Minibinder design against a bacterial EVE domain-containing protein

The target is a bacterial EVE domain-containing protein, or possibly one domain of it. Its binding site spans loops and helices, combining a basic patch rich in lysine and arginine with a more hydrophobic patch around a tryptophan.

Target sequence: MTDTTQAYWIVVGSPGNFEKTRELGFTIQGLKSRHRKKAERMKPGDKIVYYITGRKAFAAVSTITSPYFESHDPIWKSADPKKDAEDYPFRVETKLDLALPDAEFIDAEPLARQMEYASKWPAANWTLAFQGNVHEINQSDFALIRAAIDARVATLAG

Starting 64-residue binder: MKLTREEFEEILRLLYEDDIEEFDSVKEYLDFLVKHGDIPSWELAEEQGWTEEDIVKFIEENFN

All structures and binding effects here are model predictions, and experiments might show something different. Each mutant is made from, and compared with, the parent sequence, meaning the best design so far. Mutations are always in the binder.

The first mutant has L to F at position 15, E to Q at 22 and F to E at 23. In the parent, L15 rests on target W121, and F23 contacts target R34 and K37. Binder E22 hydrogen-bonds to target H35 and the nearby backbone and forms a salt bridge with K38. Following these mutations, the complex shows impaired predicted binding, and no reliable pose emerges. Losing the charge at 22 may contribute, though the three effects cannot be separated.

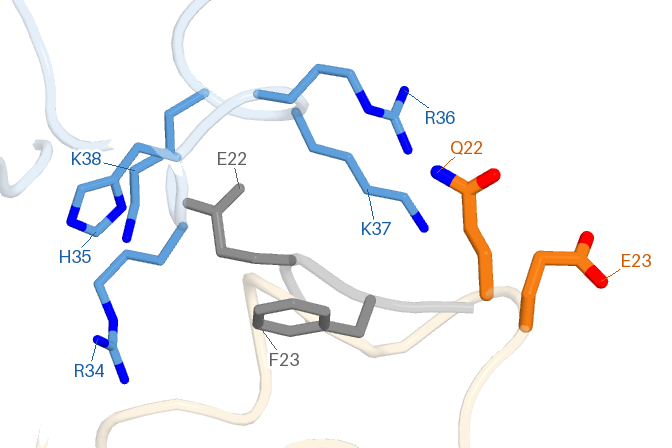
E to Q at 22 and F to E at 23, overlaid on the parent pose, with old side chains gray, new ones orange and target R34 to K38 blue. Throughout, dashed lines are the polar contacts of just the one model drawn; the text follows the consensus of the predictions, so the two can differ.

The next mutant has D to W at position 19, D to N at 24 and F to I at 32. The aspartates pair with target R34 and K37 respectively, and F32 lies against that same arginine. This variant is predicted to lose affinity. Its placement is uncertain, but removing two acids plausibly makes it a poorer match for the basic patch.

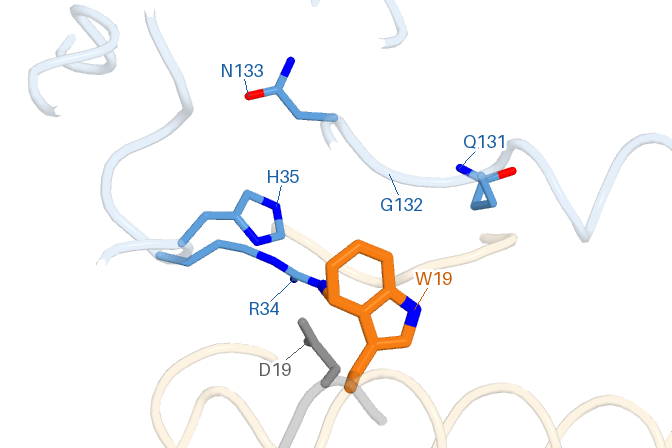
D to W at 19, with target R34, H35 and Q131.

Another mutant combines E to L at position 22 with F to L at 23, replacing residues that together contact target R34, H35, K37 and K38. The modelled interaction is weakened, leaving no dependable pose. Leucine can supply neither the side-chain hydrogen bonds nor the salt bridge of glutamate, which may explain the loss.

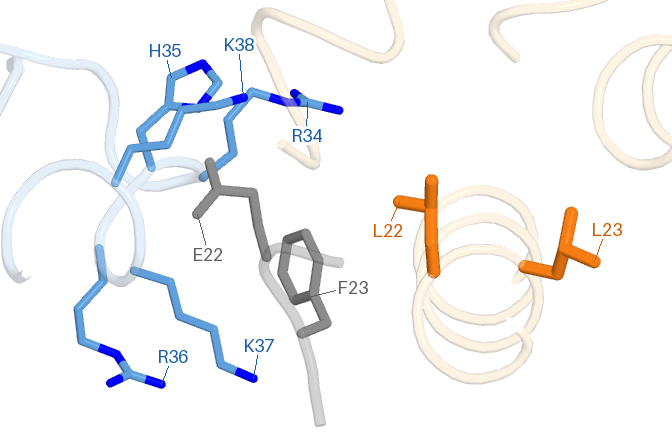
E to L at 22 and F to L at 23, overlaid on the parent pose beside target R34 to K38.

L to Y at position 14, L to P at 15 and D to V at 19 all alter the first helix, where the leucines touch target W121 and the aspartate pairs with target R34. The complex shows poorer computed binding, and its geometry is unresolved. Proline tends to disrupt helices and valine cannot form a salt bridge, so there are several possible causes.

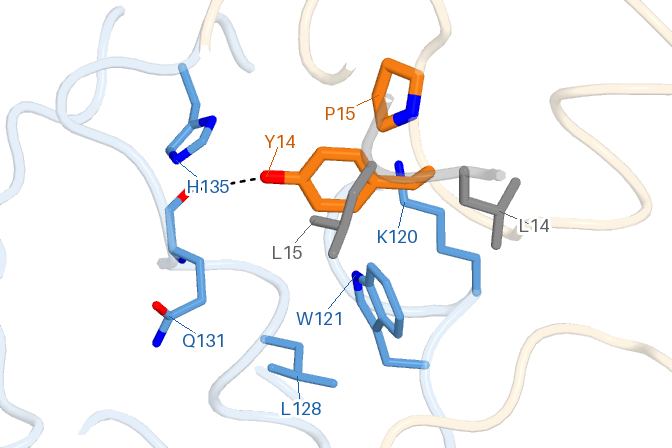
L to Y at 14 and L to P at 15, with target K120, W121 and Q131.

L to M at position 14 comes with F to R at 23. The old side chains lie against target W121 and R34 respectively. The variant loses predicted affinity and cannot be placed reliably. An arginine at 23 may be repelled by the basic patch.

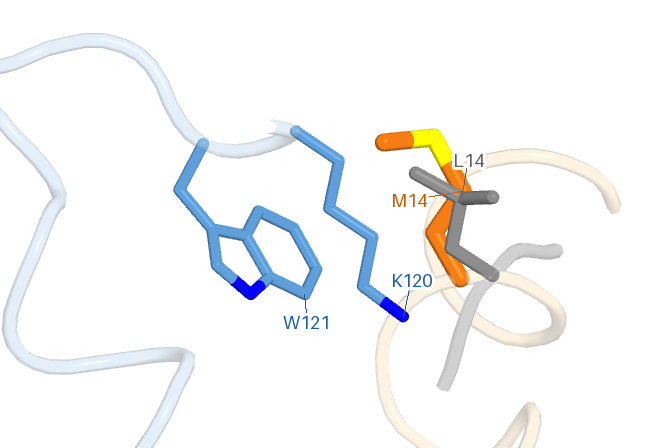
L to M at 14, with target K120 and W121.

The next mutant has E to D at position 22, D to E at 31 and L to I at 33. Binder E22 engages target H35, K37 and K38, while in the second helix D31 makes no lasting contact and L33 grazes target R34. The predicted interaction is roughly preserved, and the parent is retained. The shorter D22 loses the bonds to the target backbone but keeps the H35 hydrogen bond and K38 salt bridge, and binder D18 gains a pairing with target K120. Either acid appears workable at 22.

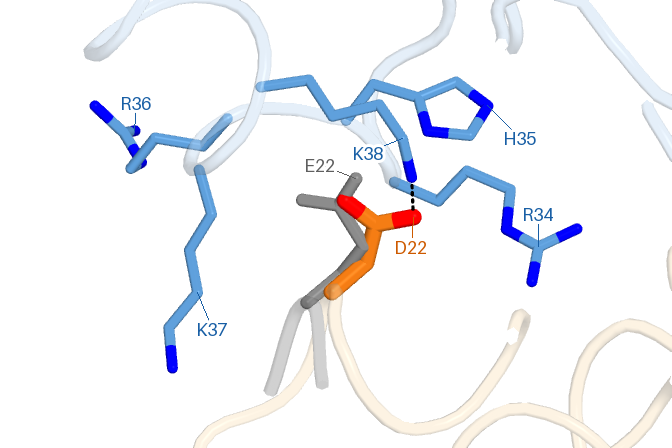
E to D at 22, with target H35, K37 and K38.

I to R at position 11 is paired with E to M at 22. The isoleucine sits against target W121, P122 and L128, and the glutamate against target H35 and K38. Following these mutations, modelled binding is impaired, with no trustworthy pose. Putting a charge at the hydrophobic patch and removing one from the basic patch could both be costly.

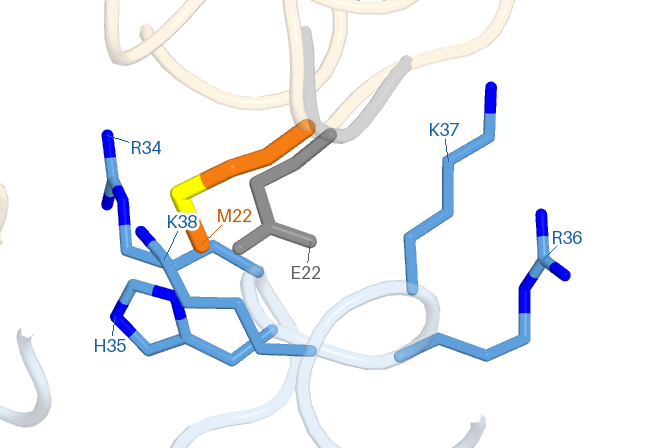
E to M at 22, overlaid on the parent pose beside target R34 to K38.

Another mutant has D to E at position 24, D to P at 38 and I to M at 55. Binder D24 pairs with target K37, loop residue D38 holds target R34 through both side chain and backbone, and I55 has no steady partner on the target. The variant is expected to lose affinity. Its contacts are uncertain, though proline removes a charge and may reshape the loop.

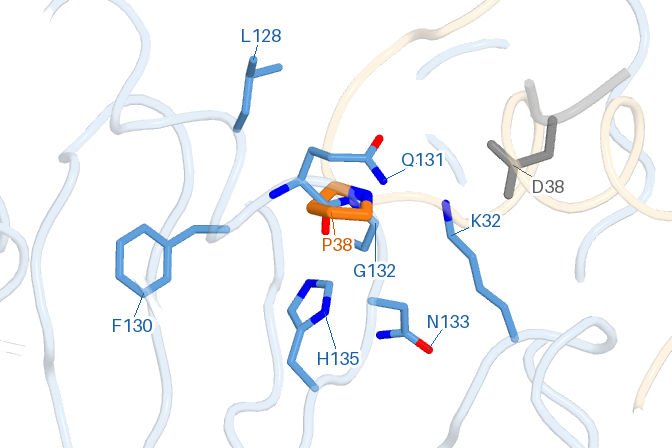
D to P at 38, overlaid on the parent pose with target K32, L128 and Q131.

Y to Q at position 29, L to Y at 33 and P to N at 40 replace residues that only brush target R34 and, for P40, Q131. The computed interaction is about as strong as before, so the starting design remains the parent. Binder N40 now meets target L128, and binder I11 and D18 add contacts, but the bonds from binder F23 and D24 to target K37 disappear. The gains and losses may cancel.

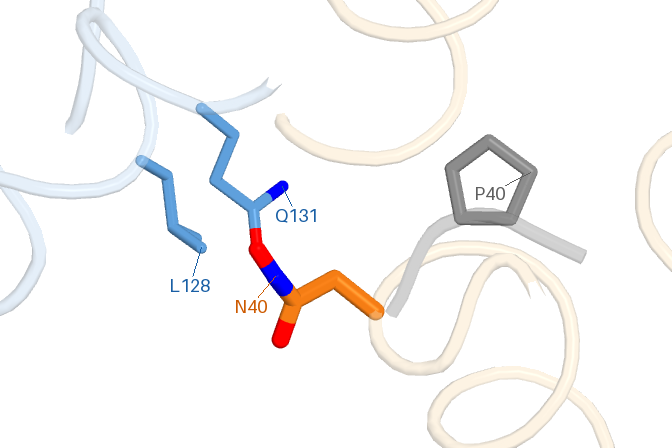
P to N at 40, with the parent overlaid on the new pose near target L128 and Q131.

E to K at position 21 comes with S to G at 40's loop neighbor, position 41. The glutamate lightly touches target K37, and the serine skims target L128 and Q131. The complex shows improved predicted binding, and this mutant becomes the parent sequence. Both new residues remain marginal to the interface, while binder M1 reaches target A124 and binder D18 pairs with target K120. Glycine may let the loop settle differently, but the local contacts do not explain the gain.

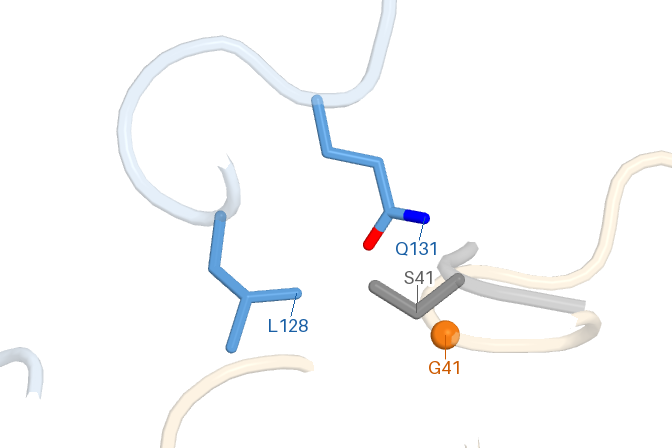
S to G at 41, with target L128 and Q131.

The next mutant has L to Y at position 14, L to R at 33 and D to E at 38. In this parent, L14 rests on target W121, L33 grazes target R34, and D38 forms salt bridges with target K32, R34 and K83. The variant loses much of its predicted affinity and has no convincing pose. Tyrosine may be too bulky, arginine may face repulsion, and the longer acid may fit poorly.

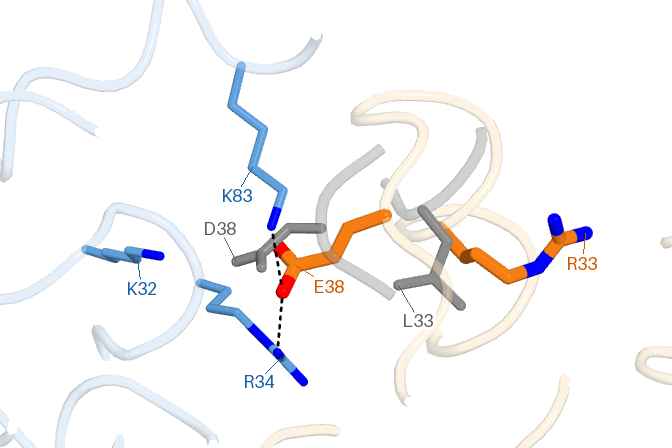
D to E at 38 and L to R at 33, with target K32, R34 and K83.

D to R at position 19, H to R at 36 and D to A at 38 replace both acids that pair with target R34, plus a histidine at the edge of target K82 and K83. The modelled interaction is greatly weakened, and the binder's position is unclear. Adding positive charge while stripping acids opposite a basic surface is the likely reason.

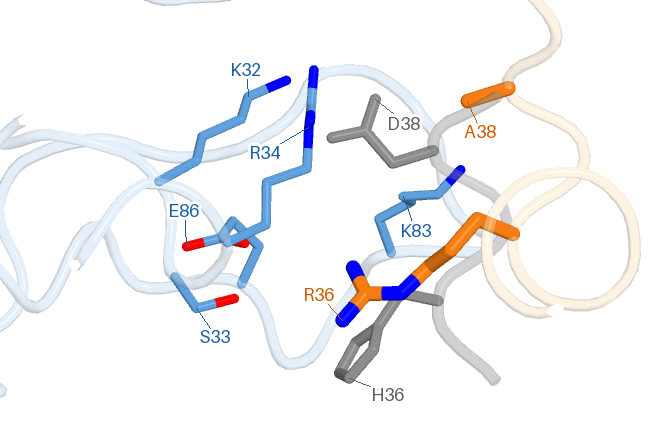
D to A at 38 and H to R at 36, with target K32, R34 and K83.

Another mutant has L to Y at position 3, F to M at 8 and F to W at 58. Binder L3 just reaches target N125, and neither phenylalanine contacts the target consistently. Following these mutations, computed binding improves, and all three are carried forward. Binder Y3 lies against target N125 and hydrogen-bonds to it, while binder V34 and E52 gain contacts with target K83. Tyrosine offers the most direct explanation, although M8 and W58 could act through the binder's fold.

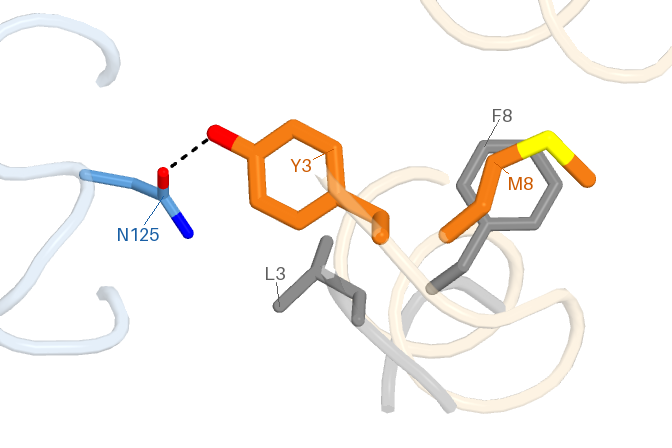
L to Y at 3 and F to M at 8, with target N125.

L to I at position 30, L to I at 33 and L to F at 44 alter the second and third helices. Only L33 touches the target, faintly, at R34 and K83. The variant gains substantially in predicted affinity and becomes the parent sequence. Binder F44 settles against target N125 and L128, binder Y3 and I11 gain contact with target P122, and binder L14 reaches target K120, although a few other contacts are lost. The aromatic ring probably fills space that leucine left open, but it is not tested alone.

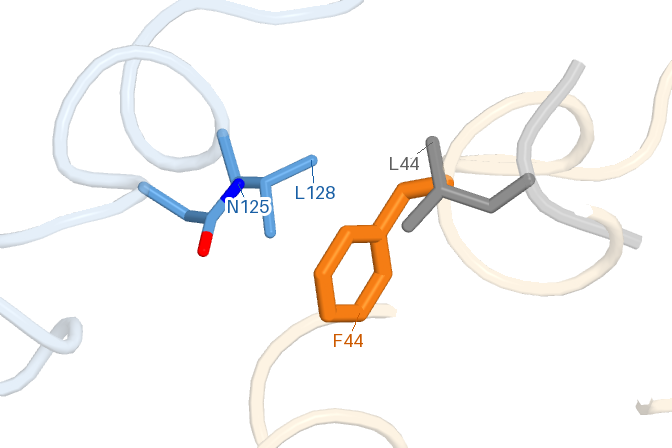
L to F at 44, with target N125 and L128.

D to Q at position 38 is combined with F to W at 44. The aspartate pairs with target R34 and K83, and the phenylalanine covers target N125 and L128. The predicted interaction is sharply weakened. Binder Q38 keeps the backbone hydrogen bond to target R34 but loses the salt bridges, and W44 retains only target L128. Both the missing charge and the larger ring may matter.

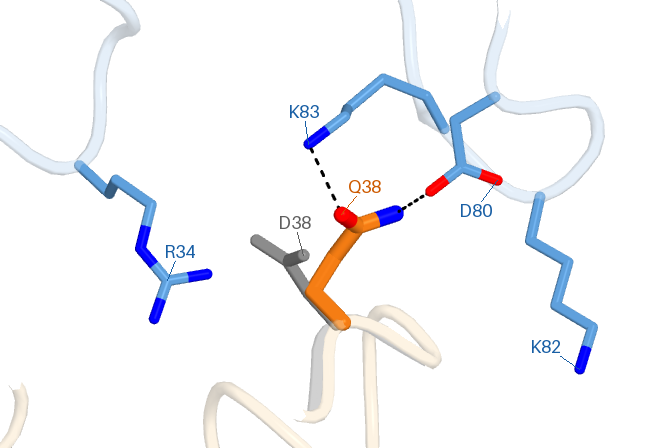
D to Q at 38, with target R34, D80, K82 and K83.

The next mutant has L to H at position 14, Y to H at 29 and F to I at 32. Binder L14 lies against target K120 and W121, while Y29 brushes target R34 and F32 rests on it. The complex shows severely impaired modelled binding. Binder H14 keeps only target W121, and binder Y3 and I11 lose contact with target P122. Binder I32 still touches target R34, and new polar contacts form, including a hydrogen bond from H29 to that arginine. These apparently fail to offset the looser hydrophobic packing.

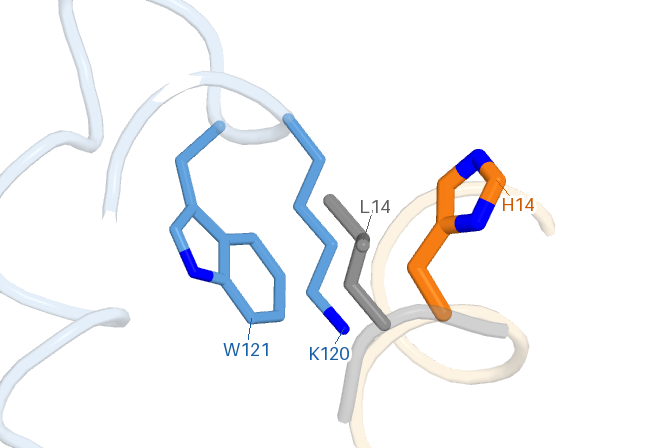
L to H at 14, with target K120 and W121.

The best design overall carries L to Y at position 3, F to M at 8, E to K at 21, L to I at 30 and 33, S to G at 41, L to F at 44 and F to W at 58. It is predicted to bind far better than the starting design, with a confidently modelled interface.

Final sequence: MKYTREEMEEILRLLYEDDIKEFDSVKEYIDFIVKHGDIPGWEFAEEQGWTEEDIVKWIEENFN

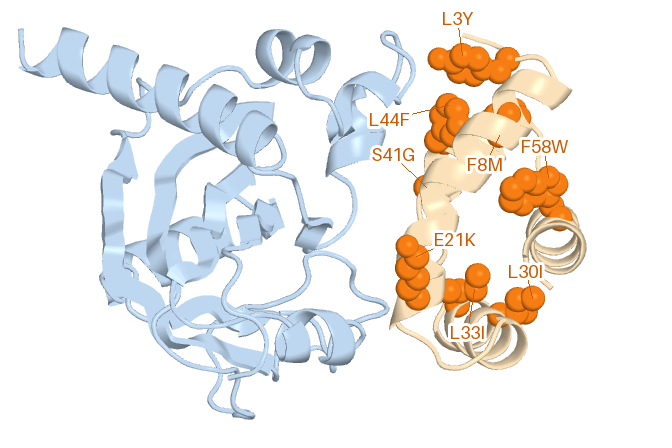
The final complex, with the target pale blue, the binder pale orange and side chains that differ from the start as orange spheres.

The predictions favor a binder that meets the basic patch with acids. Binder D18 and E22 pair with target K38, D19 with target R34, D24 with target K37, and D38 with target R34 and K83, while binder F32 lies along the arginine. Position 22 seems to accept either acid, whereas every mutant that replaces aspartate at 19, 24 or 38 fares worse. Around target W121 and P122, the predictions favor aliphatic side chains at binder positions 11, 14 and 15, joined by tyrosine at 3 against target P122 and N125 and phenylalanine at 44 against target N125 and L128.

Because every mutant carries several mutations, these preferences are inferences. The predictions argue against neutralizing the interface acids, introducing arginine or proline at contact positions, and trading close hydrophobic packing for extra polar contacts.